The target was a BolA family transcriptional regulator from Pseudomonadota.

Target sequence: MISAEIEARLRAELAPLELSIRDDSAQHAGHAGAREGGHFHVAVVSDRFTGLQRLARHRLVYHCLSDLMQRGIHALAIDARAPGEH

Starting nanobody, numbered sequentially along its chain: QVQLVESGGGLVQAGGSLRLSCAASGSINLILRMGWYRQAPGKQRELVAAILDDGSTKYADSVKGRFTISRGNAKNTVYLQMNSLSVEDTAVYYCAAIIMSYVDPDIYYVVYRYWGQGTQVTVSS

Computed backbone of the complex, before any changes:
Amino acid sequence: MISAEIEARLRAELAPLELSIRDDSAQHAGHAGAREGGHFHVAVVSDRFTGLQRLARHRLVYHCLSDLMQRGIHALAIDARAPGEH
Amino acid sequence: QVQLVESGGGLVQAGGSLRLSCAASGSINLILRMGWYRQAPGKQRELVAAILDDGSTKYADSVKGRFTISRGNAKNTVYLQMNSLSVEDTAVYYCAAIIMSYVDPDIYYVVYRYWGQGTQVTVSS
């Protein structure tokens, strides 16, 4: 399952304090891009984000998952926070 | 909303050259990857070449040494220079990009994979 692969990659690369993955593919099943892969929302809290601007955090998450973006992810929504951020 | 527009396809004799271009427009915060795939009749779509946000490139083995991917000055445009073309290069060539755009600037960014409409390249013997 692609969501389990996403979780494994993020845990390995980011050592997150909190991690939540939501598969939104069913909500997007009728859209033009749905057959090309799934839609996922990732919420992750990691010390690796401390000192990074928001765009840099999202780039970091993308690079953890970049091969999956080629094989099973069509869209990725990313909420990346450092510890203690609201 | 992002659009990819390809140009430069056409008919060329074996041994000849073509240059494809692809321009991305719309809501773009960062282009993470941009490149070209191709699909010949009856075959699966396959990677040809890609350029990543750090400037590194990837090529299919079948095109190494003959094809070169490059980024334009505006960075939203990529080119594929195709030299020493053979009939086996005949295909529809698709621009593809992975683009990060924010949906809500207070919450998160969305990364999407986009495709162009495709441009035909036909190599005659």

All structures and outcomes here come from predictions of the interface, not from measurements.

## Variant 1: L30D and I98Q

L30D and I98Q together likely made a poorer binder than the starting design, which was kept. Originally, the binder's L30 in CDR1 rested against target R59, and its I98 in CDR3 against target Y62 and M69. The variant could not be placed reliably on the target. Losing nonpolar packing is a plausible cause, but neither swap can be blamed alone.

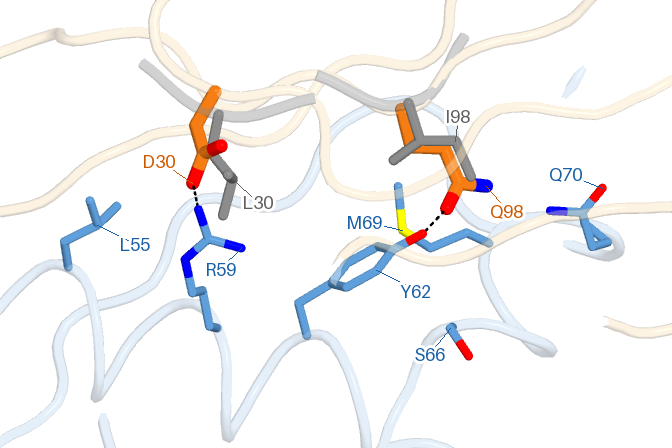
L30D and I98Q near target R59, Y62 and M69, with old side chains gray, new ones orange and target residues blue. Only one of the repeated predictions is pictured each time, with dashes for its possible hydrogen bonds; the discussion ignores those that don't recur across predictions.

## Variant 2: D106G

As I read the prediction, D106G was a loss for binding, so the starting design stayed. The CDR3 aspartate had only grazed target R54, and the glycine variant had no dependable binding geometry. So faint a contact does not explain the loss.

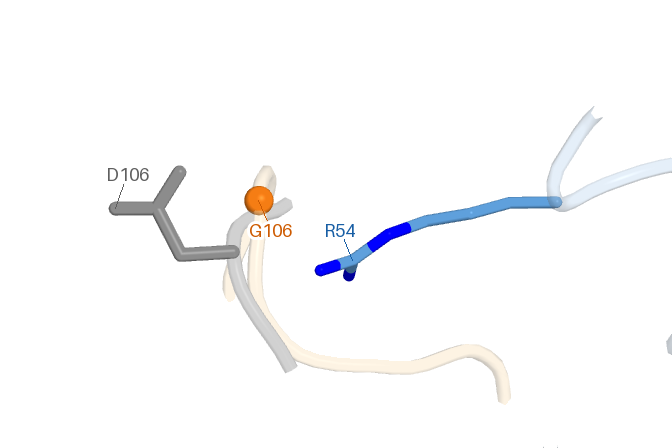
D106G beside target R54.

## Variant 3: R33N and R113M

R33N with R113M left the binder neither more nor less potent in predicted binding, and neither was kept. In CDR1, position 33 traded packing against target Q70 for a hydrogen bond to target Y62. In CDR3, methionine gave up R113's hydrogen bonds to the backbone of target E36 and M69, but lay against M69, Q70 and H74 and preserved the backbone pairing with H74. Other contacts shifted too, and gains may have offset losses.

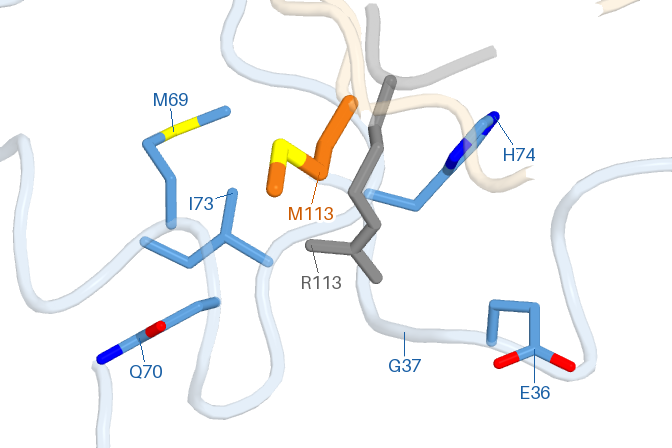
R113M among target E36, M69, Q70 and H74.

## Variant 4: Y109A

With Y109A in place, predicted binding was stronger than for the starting design, making this the best design so far. The CDR3 tyrosine had covered target R54, L55 and H58. Alanine retained contact with H58 and the backbone hydrogen bond with target I78. Meanwhile, binder Y102 gained contact with target R54 and a hydrogen bond to the backbone of L55. The smaller residue probably let Y102 settle against this helix, outweighing some packing lost elsewhere.

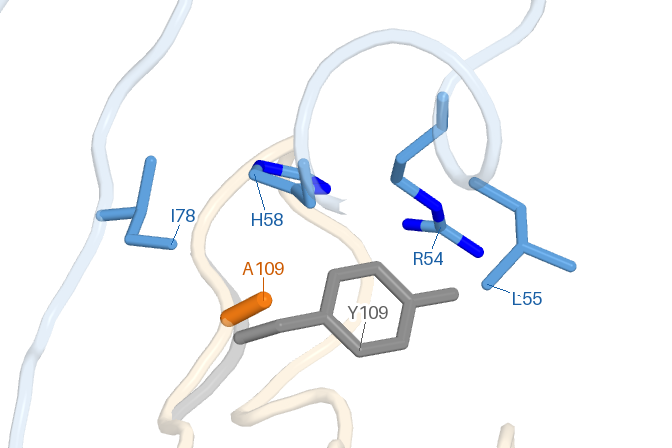
Y109A with target R54, L55, H58 and I78.

## Variant 5: V110L

For predicted binding, V110L was beneficial, and it joined Y109A in the best design so far. The CDR3 valine had sat against A77 on a target strand, whereas leucine only brushed L76 and A77. Leucine is larger and branches farther from the backbone, but the contacts offer no clear reason for the gain.

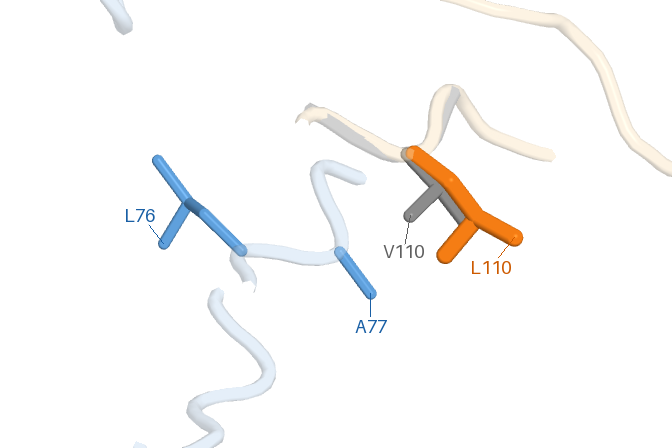
V110L beside target L76 and A77.

## Variant 6: L32Y

L32Y gave a far worse binder in the prediction and was dropped. Both residues at this CDR1 position touched target Y62, but the surroundings changed. Binder L30 lost target R59, binder R33 lost its packing against target Q70, and binder D53 lost its hydrogen bond to target H63. The bulkier ring may have pushed these neighbors out of position.

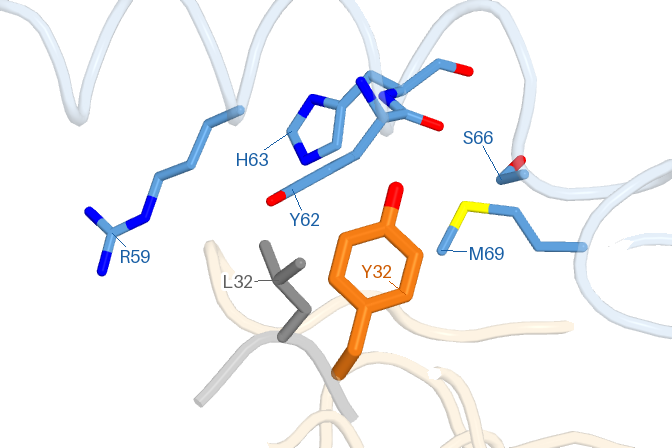
L32Y near target R59, Y62 and H63.

## Variant 7: Y102A

Y102A likely made a poorer binder than the best design so far and was not kept. The CDR3 tyrosine had lain across target R54, L55 and H58, hydrogen bonding to H58 and the backbone of L55. Alanine made no lasting contact. In this design, the ring's packing and hydrogen bonds apparently mattered.

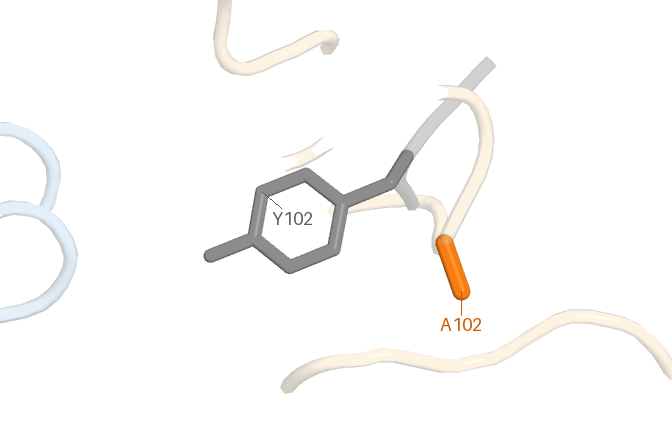
Y102A, with the old binder laid onto the new pose and no target residue close enough to draw.

## Variant 8: I98L

The way I see the prediction, I98L was a loss for binding, and isoleucine stayed. Leucine still met target Y62 and M69. However, binder V111 lost contact with Y62, and binder R113 lost its hydrogen bond to the backbone of target E36. Leucine and isoleucine are isomers, so side-chain shape probably influenced how the rest of CDR3 sat.

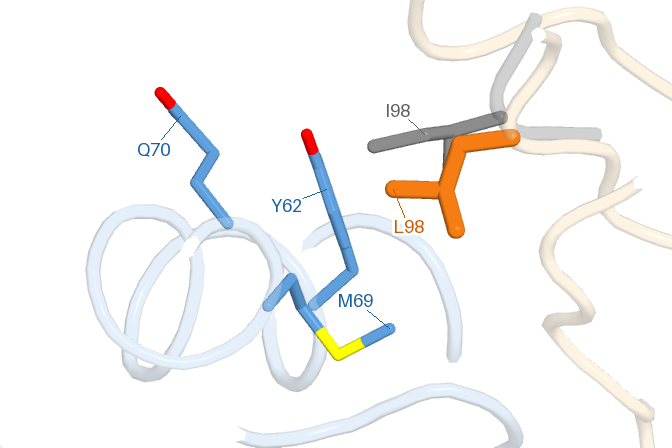
I98L with target Y62, M69 and Q70.

## Variant 9: L107 and K112 in place of I107 and Y112

I107L with Y112K rendered the binder more potent in predicted binding, and both CDR3 swaps entered the best design so far. I107 had only skimmed target R54 and D79, while leucine settled against R54. Y112 had contacted target A75, while lysine reached both H74 and A75. The long carbon chains of arginine and lysine can serve as packing surfaces, so either swap, or both, could have helped.

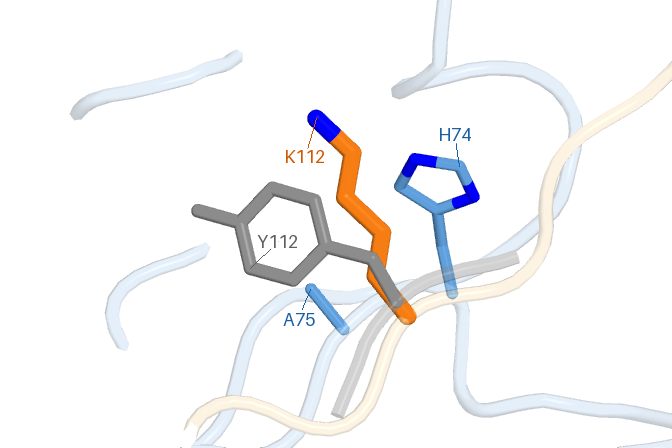
Y112K beside target H74 and A75.

## Variant 10: L32W and L107Y

With L32W and L107Y in place, modelled binding was far weaker than for the best design so far, and both were discarded. Tryptophan spread over target H58, R59 and Y62, but binder L30 lost target L55 and R59, and binder D53 lost its bond to target H63. Tyrosine at 107 gave up target R54 and scarcely reached H58. The resemblance to L32Y suggests crowding at position 32, although L107Y may have contributed.

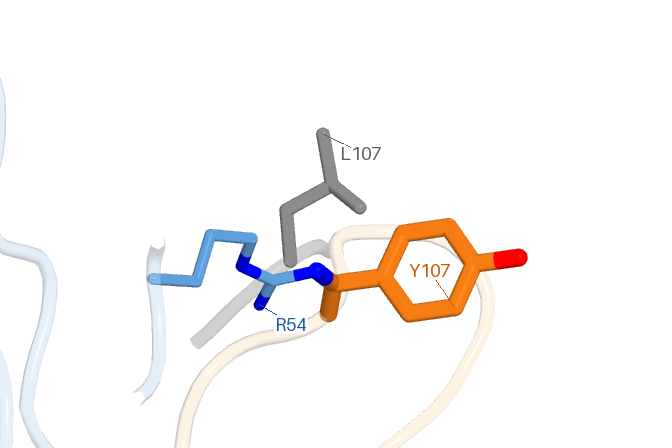
L107Y near target R54.

## Variant 11: D106G

For computed binding, D106G was inconsequential this time, and it was not adopted. Neither residue held a persistent contact with the target, though binder R113 lost its packing against target E36. The same swap had hurt the starting design, which suggests that its effect depended on the surrounding loop.

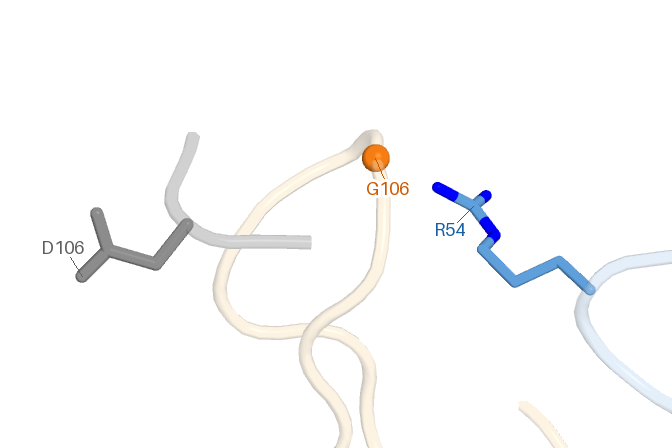
D106G with target R54, the old binder laid onto the new pose.

## Variant 12: I31V

I31V brought no appreciable change in predicted binding, and I31 remained. Although its CDR1 neighbors L30 and L32 both met the target, position 31 did not engage it consistently with either side chain. Removing one carbon there presumably left the interface undisturbed.

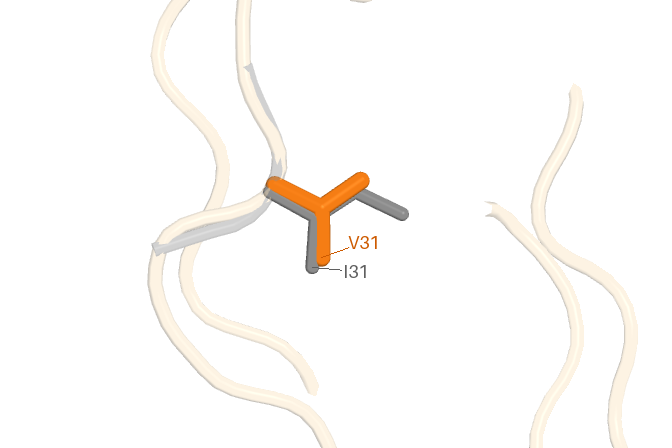
I31V, with no target residue near enough to draw.

## Variant 13: D53E and Y108I

D53E with Y108I was likely on par with the best design so far, and neither was carried forward. In CDR2, the longer glutamate kept the salt bridge to target R59 but lost the hydrogen bond to H63. In CDR3, isoleucine at 108 kept contact with target D79 but lost A77. The surviving charge pair and packing may have been sufficient.

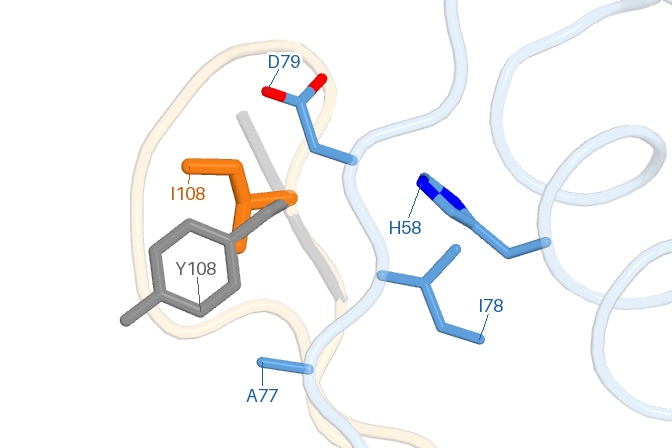
Y108I near target H58, A77, I78 and D79.

## Variant 14: Y108F and K112Q

To my eye, Y108F with K112Q was a non-event for predicted binding, and neither was kept. Phenylalanine stayed against target D79 and exchanged A77 for H41. Glutamine touched target H74 and A75, just as lysine had. Unless the effects cancelled, neither the hydroxyl at binder position 108 nor the positive charge at 112 was essential.

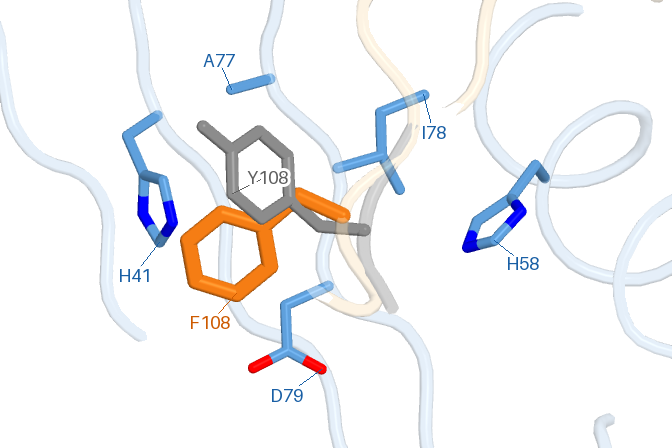
Y108F near target H41, A77 and D79.

## Variant 15: Y102A and Y108I

Y102A with Y108I made the binder neither more nor less potent in the prediction, so both tyrosines stayed. Alanine again gave up the contacts with target R54, L55 and H58, while isoleucine retained target A77 but not D79. Y102A alone had been harmful in variant 7. Either Y108I or the intervening swaps at 107 and 112 may have reduced the reliance on Y102, but the contacts do not show how.

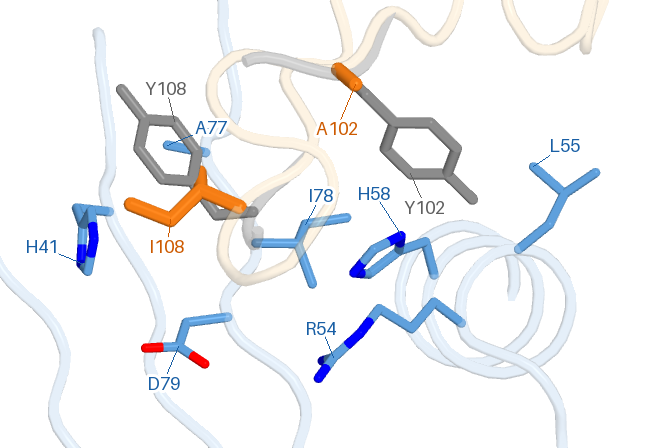
Y102A and Y108I with target R54, L55, H58, A77 and D79.

## Variant 16: D53A and Y108G

With D53A and Y108G in place, binding was expected to be weaker than for the best design so far, and both were rejected. Alanine lost the salt bridge to target R59 and the hydrogen bond to H63. Glycine lost the packing against target A77 and D79, leaving only glancing contacts nearby. Variant 13 had preserved an acid and a sizeable side chain at these positions, so at least one of those features probably mattered.

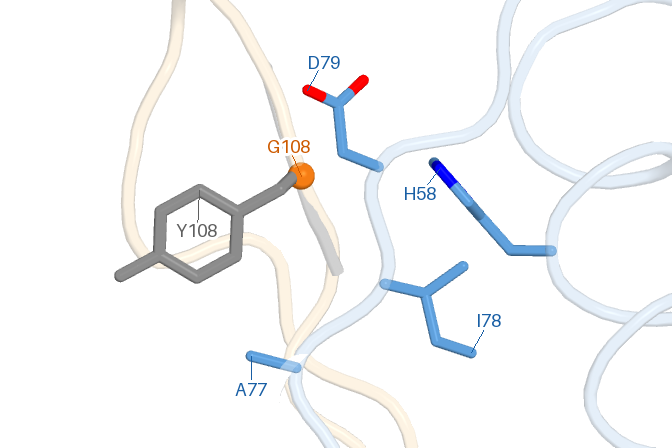
Y108G near target H58, A77, I78 and D79.

## Variant 17: I98Y

For predicted binding, I98Y was harmful, and it was not kept. Tyrosine maintained contact with target Y62 and M69, reached Q70 and hydrogen bonded to the backbone of M69. Binder L110 also gained packing against target A77, but binder R113 lost its bond to the backbone of target I73. As with I98L, a disturbed fit around R113 may have been the cost, despite the added contacts.

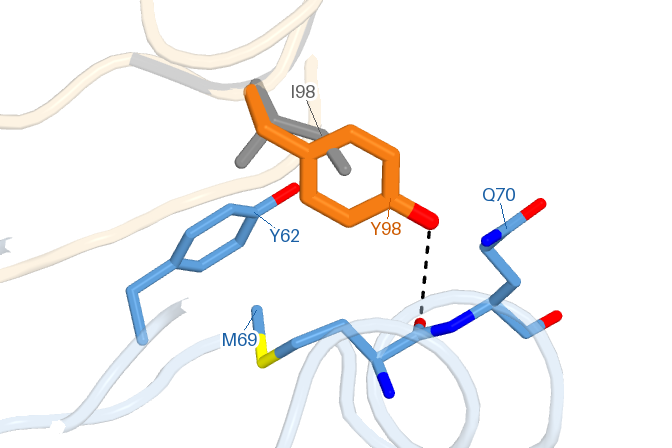
I98Y with target Y62, M69 and Q70.

## The best design and what the predictions favor

The best design overall carried I107L, Y109A, V110L and Y112K, all in CDR3. It was predicted to bind far better than the starting design, with moderate confidence in its modelled interface.

Final sequence: QVQLVESGGGLVQAGGSLRLSCAASGSINLILRMGWYRQAPGKQRELVAAILDDGSTKYADSVKGRFTISRGNAKNTVYLQMNSLSVEDTAVYYCAAIIMSYVDPDLYALVKRYWGQGTQVTVSS

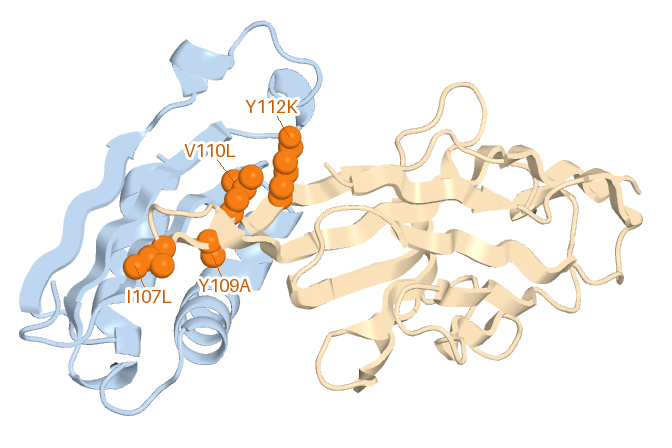
The whole final complex, with the target pale blue, the binder pale orange and side chains that differ from the start as orange spheres.

The predictions favor a binder whose CDR3 backbone pairs with the target, joining binder positions 109, 111 and 113 to target I78, L76 and H74. Along this stretch, they prefer small alanine to tyrosine at 109, and leucine to valine at 110. Leucine at 107 and lysine at 112 were favored as a pair. In combined swaps, phenylalanine or isoleucine at 108 and glutamine at 112 were tolerated. Binder R113 formed a salt bridge with target E36, although methionine there had been tolerated alongside R33N in the starting design.

Against the target's helices, the predictions favor closely fitting nonpolar side chains: L32 against target Y62, I98 against target Y62 and M69, and probably L30 against target L55 and R59. An acid at binder position 53 appears to suit target R59. Binder Y102 covered target R54, L55 and H58, though its value depended on the rest of the loop.

The predictions argue most strongly against a large aromatic residue at binder position 32. They also disfavor leucine or tyrosine at 98, polar residues at 30 and 98 together, and stripping back the side chains at 53 and 108 together. A larger side chain that gains contacts while displacing its neighbors is unlikely to suit this target.